Biochemist: The surface this minibinder covers spans helices, strands and loops of a DUF6318 family protein from Micrococcaceae, mixing aromatic and acidic side chains.

The target sequence is: MKSSSKKSAVKWLLGGFTALILTISLTGCSQTAEESPELEKTTDASLAETAEYVPASADGPAQNVPEPRLPVSATENSEDGAKATLEYFWEAEAFASLTGNGDSLAVVSDDSCAFCHESIDGWPKNYEDGYWSVLHGDIIVNVTEVVTSEEDDEEESVAHIYFELTEPATDFYNEEGKHLEASFDETDTQDWFAILNYDATAQIWKVEWLGFEDDVVWEE

The starting binder is: MTRMEEIVEEVSRRLKIELPEDPQEALFYILRKVPRWVLPDVMEEMVRLLREEGSPEAREKLERVLH

Modelled complex:
Amino acid sequence: MKSSSKKSAVKWLLGGFTALILTISLTGCSQTAEESPELEKTTDASLAETAEYVPASADGPAQNVPEPRLPVSATENSEDGAKATLEYFWEAEAFASLTGNGDSLAVVSDDSCAFCHESIDGWPKNYEDGYWSVLHGDIIVNVTEVVTSEEDDEEESVAHIYFELTEPATDFYNEEGKHLEASFDETDTQDWFAILNYDATAQIWKVEWLGFEDDVVWEE
Amino acid sequence: MTRMEEIVEEVSRRLKIELPEDPQEALFYILRKVPRWVLPDVMEEMVRLLREEGSPEAREKLERVLH
């Protein structure tokens, strides 16, 4: 799974705040540079372009980070839907780490998921306290197997996902700008496992549990 | 109660998670599984404690985990 394509999808998801796009549709009339002028000649289009993404650094947190978008395929009660949801989860995790905003992550997290809520609640608090993180690359998720439960109908399904995770080199800073010793280099690739459940009413997969594969407790 | 044990108990209580019984094992569990960005003051102290009070094997492992 290539996380770089997910960053491109995240750019598309930011279009969800396209109140600015409404002004573009008002200029449906085309001109010579239709690809630039008609769509972008409105002041609103110019304002959208001035919201420049600024990567995080030792000097401060990121600004204008593109929000991840949950792909339509993730709403399907299928192996592909569960996989897409897990991949989005990690994009939302990265987004939370760069912004302190856990809302996207919460959308795909079950109330019972302790790992999820550590991130959902923890990142806002860190940013409120002046801490920030710098990711020196993408979180790389490689799904290796998806196993769904057999159900008589499609009302409730459970997916077990085996995946490999590689975390990029990551730096943490406190309110005073001090580089924290808990900062780390790119990790080795680790074997992970996740349990997702499908909420047919909301038409969404939610992560119920995830962690290292070796930490899974199987009933006998 | 040692300082490692205090941190493990604090993290377990605040995040409502179960941790390995061995304190040194629990600190590595936290470093790997709890979002490293949650409780950053605690995470910083955990790294210090593993360096200063951890076994020789733990100190070596810590450097590989962080570098």

How are designs compared?

Structural biologist: All structures, and the binding outcomes drawn from them, are computed rather than measured. Each design alters the best binder so far, the reference, and is judged against it.

Biochemist: What does Trp37→Phe do in the binder's loop after helix 2?

Structural biologist: It is predicted to be advantageous and becomes the reference. Tryptophan touches target Glu93, Trp123, Asn126 and Phe172. With phenylalanine the binder shifts, setting the ring against target Trp90, Phe115 and Trp192, a plausible home for a nonpolar group.

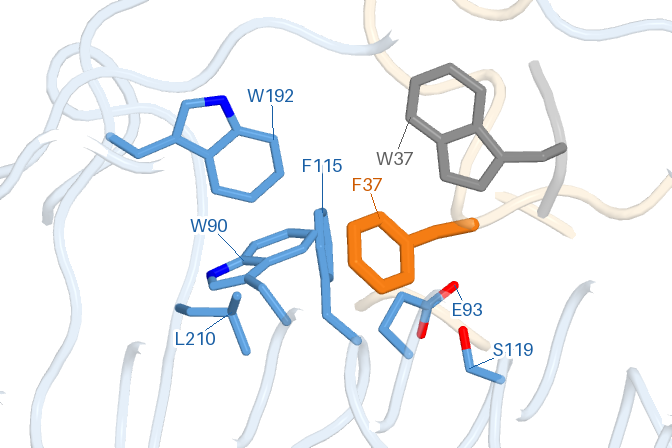
Trp37→Phe, with the old side chain in gray overlaid on the new pose, the new one in orange, and target residues including Trp90, Phe115 and Trp192 in blue. Only one of the repeated predictions is pictured each time, with dashes for its possible hydrogen bonds; the text counts only contacts that most of the models share.

Biochemist: And Pro40→Ser with Met43→Ile, in helix 3?

Structural biologist: That design comes out far behind in the prediction. In the reference, proline lies against target Trp123, Asn126, Tyr131 and Phe172, and methionine against Ala182. The variant cannot be placed reliably, so its contacts are unknown.

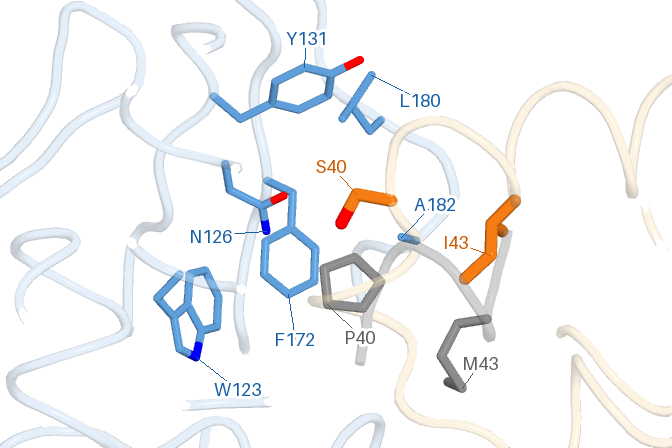
Pro40→Ser and Met43→Ile, with target Trp123, Tyr131, Phe172 and Ala182.

Biochemist: What about Pro40→Arg alone?

Structural biologist: It is expected to be a weaker binder. The pose moves, and of proline's target partners arginine keeps only Asn126. A charged group probably suits that aromatic patch poorly.

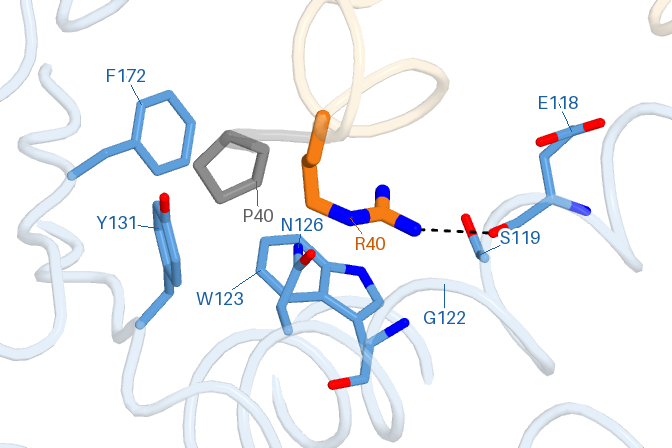
Pro40→Arg, with target Trp123, Asn126, Tyr131 and Phe172.

Biochemist: How do Lys16→Thr in the first loop and Glu44→Ser in helix 3 fare?

Structural biologist: Together they are predicted to be very damaging. The lysine rests on target Ala114, while the glutamate hydrogen-bonds to target Tyr131 and touches Leu180. No dependable pose emerges, and neither change can be blamed alone.

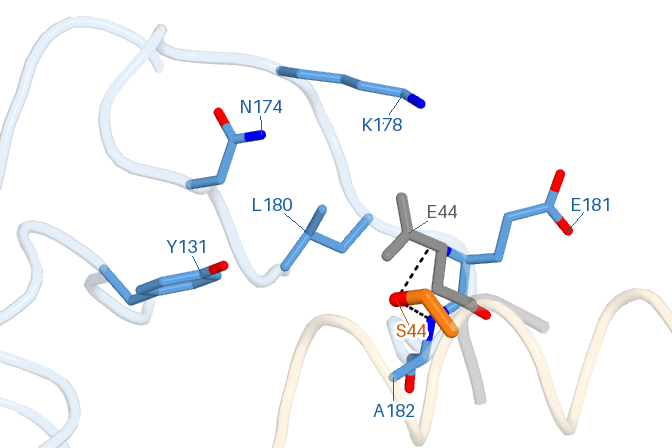
Glu44→Ser, with target Tyr131, Leu180 and Glu181.

Biochemist: What happens with Arg36→Trp, in the loop after helix 2?

Structural biologist: The prediction puts it behind. Arginine forms salt bridges with target Glu93 and Glu167; tryptophan instead meets Tyr131, Phe172 and Leu180. The binder moves, and its Phe37 leaves target Phe115 and Trp192, suggesting that the bridges help position this loop.

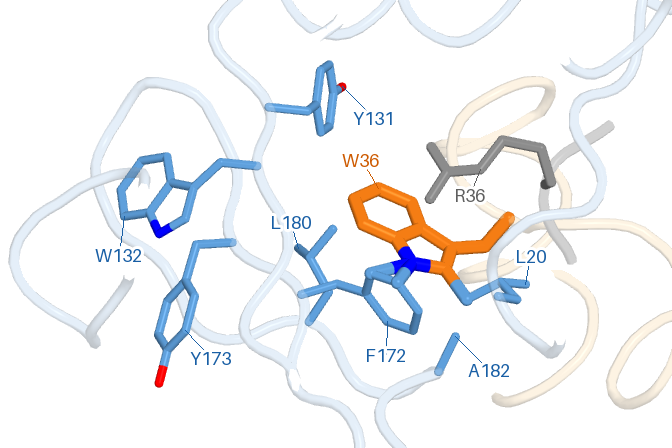
Arg36→Trp, with the old binder overlaid on the new pose, and target Tyr131, Phe172 and Leu180.

Biochemist: And Arg14→Phe in helix 1, with Val47→Ala and Arg51→Glu in helix 3?

Structural biologist: A much weaker binder is expected. In the reference, binder Arg14 pairs with target Glu118, while binder Val47 and Arg51 meet target Glu181. Removing salt bridges and reversing a charge could be costly, but the new placement is too uncertain to tell.

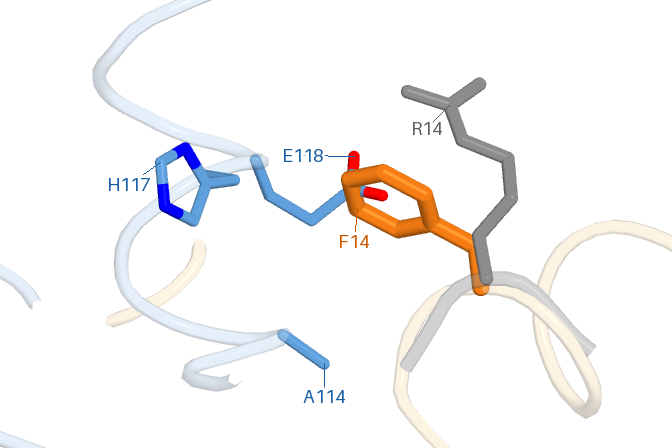
Arg14→Phe, overlaid on the earlier pose, with target Ala114, His117 and Glu118.

Biochemist: What of Asp41→Glu and Met43→Leu, both in helix 3?

Structural biologist: This pair comes out far ahead in the prediction and is carried forward. Binder position 41 gives up hydrogen bonds to target Asn126 and stays near the like-charged Asp129. Leucine touches target Ala182, as methionine does. These contacts don't explain the gain.

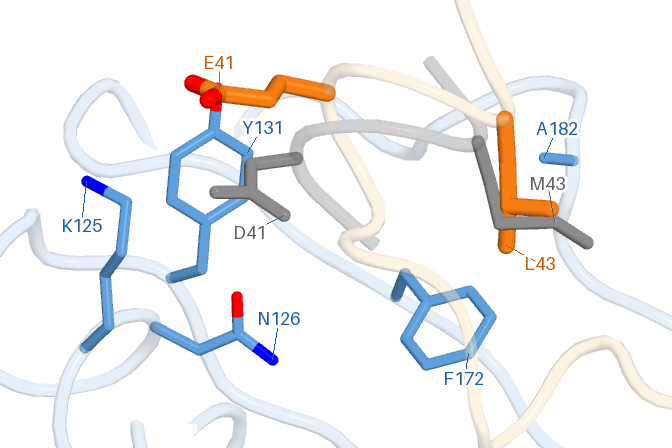
Asp41→Glu and Met43→Leu, with target Asn126, Tyr131 and Ala182.

Biochemist: How about Phe28→Ile in helix 2, Pro35→Arg in the following loop, and Pro40→Ile?

Structural biologist: They are predicted to be highly advantageous, giving a new reference. Binder position 28 has no consistent target contact either way, and position 35 stays against target Phe184. Binder Ile40 keeps proline's partners, adding target Trp123 and a backbone hydrogen bond to Asn126. Its branched nonpolar side chain and its backbone NH, which proline lacks, may both help, though no change is isolated.

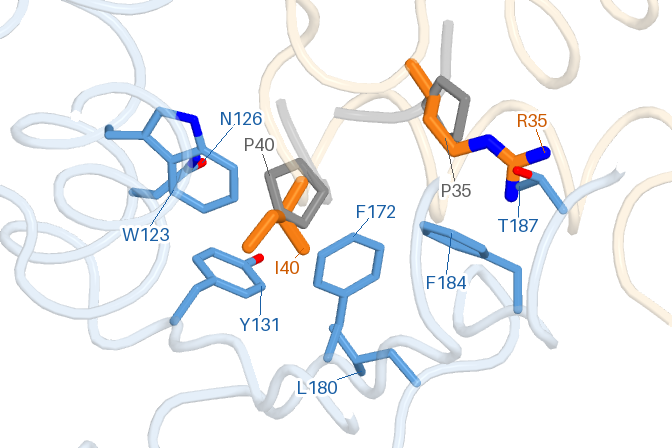
Pro40→Ile and Pro35→Arg, with target Trp123, Asn126, Phe172 and Phe184.

Biochemist: What follows from Arg14→Ala with Leu43→Met?

Structural biologist: The design falls far behind in the prediction. Alanine loses the salt bridge to target Glu118 and only grazes Ala114 as the binder repositions. Either residue at binder position 43 touches target Phe172, so the lost bridge is a likely but unproven cause.

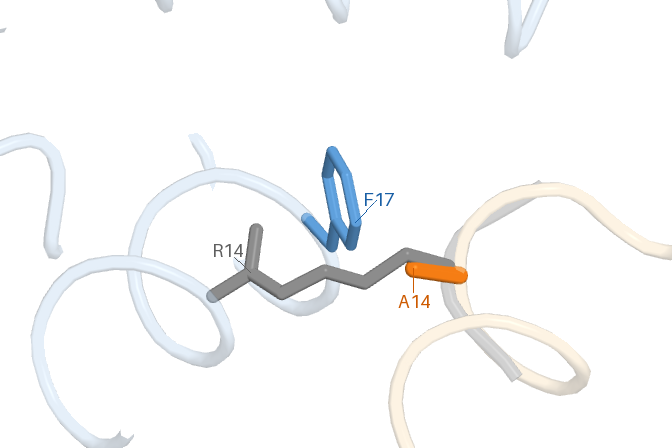
Arg14→Ala, with the old binder overlaid on the new pose, and target Phe17.

Biochemist: And Leu66→His, in helix 4?

Structural biologist: It is predicted to be severely damaging. A backbone hydrogen bond with target Asp185 gives way to a bond to the backbone of Ser183. The pose changes, separating binder Arg14 from target Glu118, so the cost may arise far from the change.

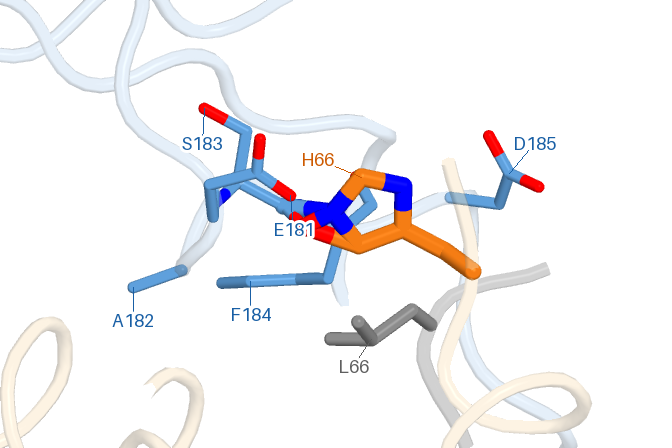
Leu66→His, with target Ser183, Phe184 and Asp185.

Biochemist: What about Lys33→Arg and Val34→Phe in helix 2, plus Phe37→Trp?

Structural biologist: They are predicted to be tolerated, about level with the reference, which stays. Binder Arg33 adds a salt bridge to target Asp215, while position 34 keeps target Phe115 but loses Phe212. Tryptophan retains phenylalanine's target partners except Trp90, so in this setting either ring seems to fit.

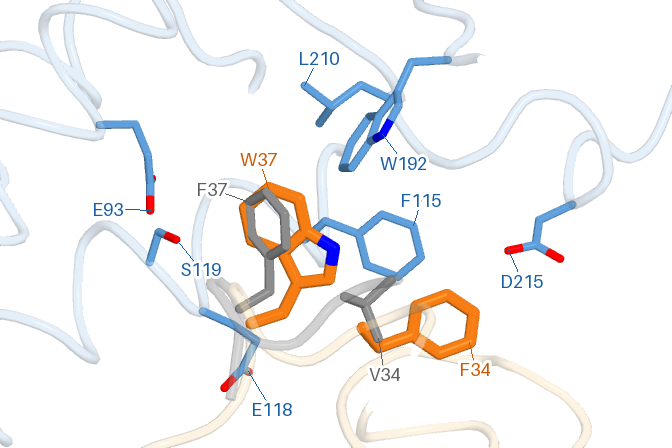
Phe37→Trp and Val34→Phe, with target Phe115, Trp192 and Leu210.

Biochemist: And the loop changes Glu18→Gln, Arg36→Leu and Phe37→Asp?

Structural biologist: This is expected to be a far weaker binder. Position 18 remains peripheral, but in the altered pose leucine lacks arginine's salt bridges, and aspartate loses target Trp90, Trp192 and Leu210. Aspartate also sits against target Glu118, probably an unfavorable meeting of acids.

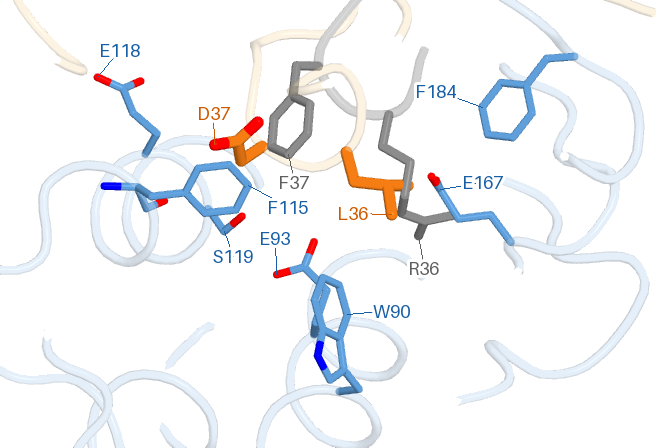
Arg36→Leu and Phe37→Asp, with target Glu93, Phe115, Glu118 and Glu167.

Biochemist: How does Glu18→Asp do with His67→Asn, at the binder's C-terminus?

Structural biologist: It comes out about even in the prediction and isn't kept. Binder position 18 loses its faint contact with target Val217 and Trp218, and position 67 still just brushes target Asp185. Neither appears to contribute much.

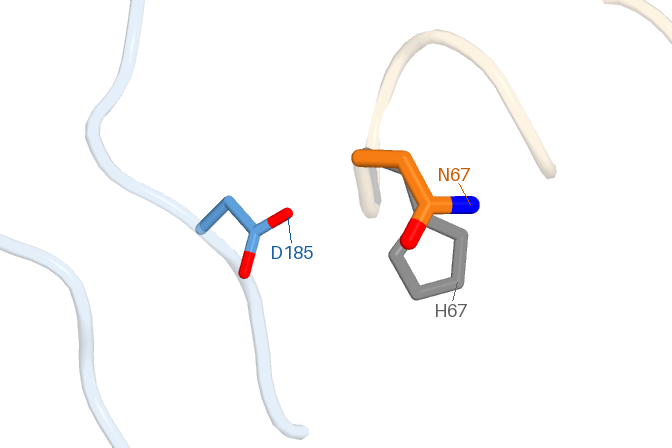
His67→Asn, with target Asp185.

Biochemist: What does Glu44→Leu do?

Structural biologist: It is predicted to be tolerated, leaving the reference unchanged. Glutamate hydrogen-bonds to the target backbone at Glu181 and Ala182, whereas leucine nestles against those residues, Tyr131 and Leu180. Nonpolar contact may offset the lost bonds.

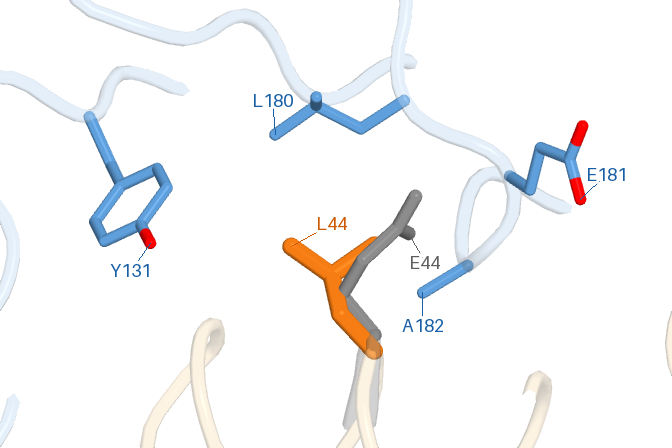
Glu44→Leu, with target Tyr131, Leu180, Glu181 and Ala182.

Biochemist: And Leu15→Phe, in helix 1?

Structural biologist: Much weaker binding is expected. Both residues touch target Phe115 and Glu118, though binder Arg32 loses its backbone hydrogen bond to target Gln190. The ring may be too bulky, but the contacts hardly account for so large a drop.

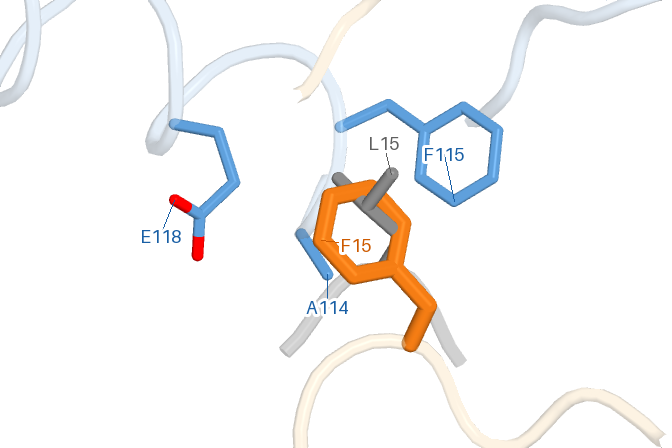
Leu15→Phe, with target Ala114, Phe115 and Glu118.

Biochemist: What about Arg36→Asn with Leu43→Phe?

Structural biologist: That design comes out behind in the prediction. Asparagine hydrogen-bonds to target Ser119 and Glu167 but cannot form salt bridges. Phenylalanine keeps target Phe172 and adds Ala182, so the missing charge is the more obvious suspect.

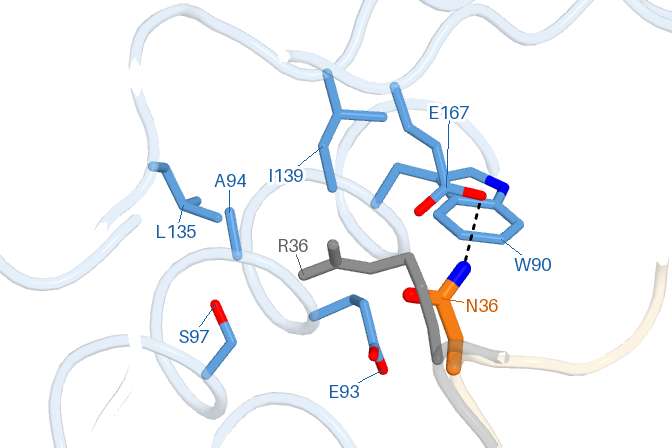
Arg36→Asn, with target Glu93, Ser97 and Glu167.

Biochemist: And Tyr29→Gln in helix 2, with Pro35's replacement changed again, Arg35→Glu, and Arg36→Asn?

Structural biologist: The combination is predicted to be damaging. Glutamine loses tyrosine's hydrogen bond to target Asp215. As the binder shifts, glutamate leaves target Phe184 for the like-charged Glu167, and asparagine rests on target Phe115 without arginine's salt bridges. Any of these could contribute.

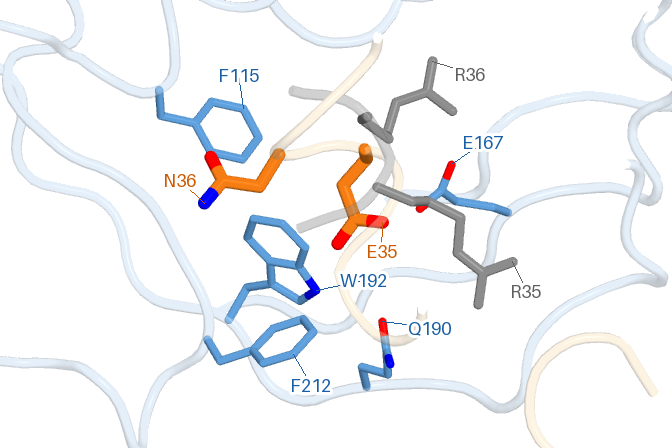
Arg36→Asn and Arg35→Glu, with the old binder overlaid on the new pose, and target Phe115 and Glu167.

Biochemist: Which design is best overall?

Structural biologist: The one carrying Phe28→Ile, Pro35→Arg, Trp37→Phe, Pro40→Ile, Asp41→Glu and Met43→Leu. Its interface is confidently modelled, and it is expected to be a far stronger binder than the start.

Its sequence is: MTRMEEIVEEVSRRLKIELPEDPQEALIYILRKVRRFVLIEVLEEMVRLLREEGSPEAREKLERVLH

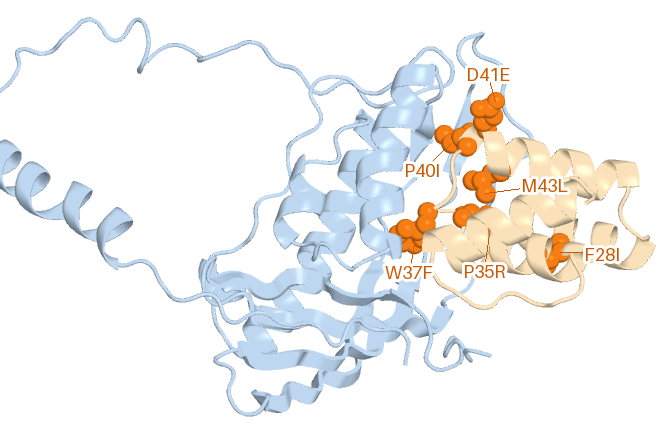
The whole final complex, target in pale blue and binder in pale orange, with side chains that differ from the start as orange spheres.

Biochemist: So what does this target want from a binder?

Structural biologist: The predictions favor nonpolar side chains on its aromatic patches: a ring at binder position 37 against target Phe115 and Trp192, and isoleucine at binder position 40 against target Trp123, Tyr131 and Phe172. Around them, they favor positive charges, with binder Arg36 facing target Glu93 and Glu167, binder Arg14 facing target Glu118 and, less certainly, binder Arg51 facing target Glu181.

On the binder, they also favor leucine at 15 and 66, and Glu41 together with Leu43, while position 44 accepts glutamate or leucine. They argue against charge at 37 or 40, neutral replacements for Arg14 or Arg36, phenylalanine at 15 and histidine at 66.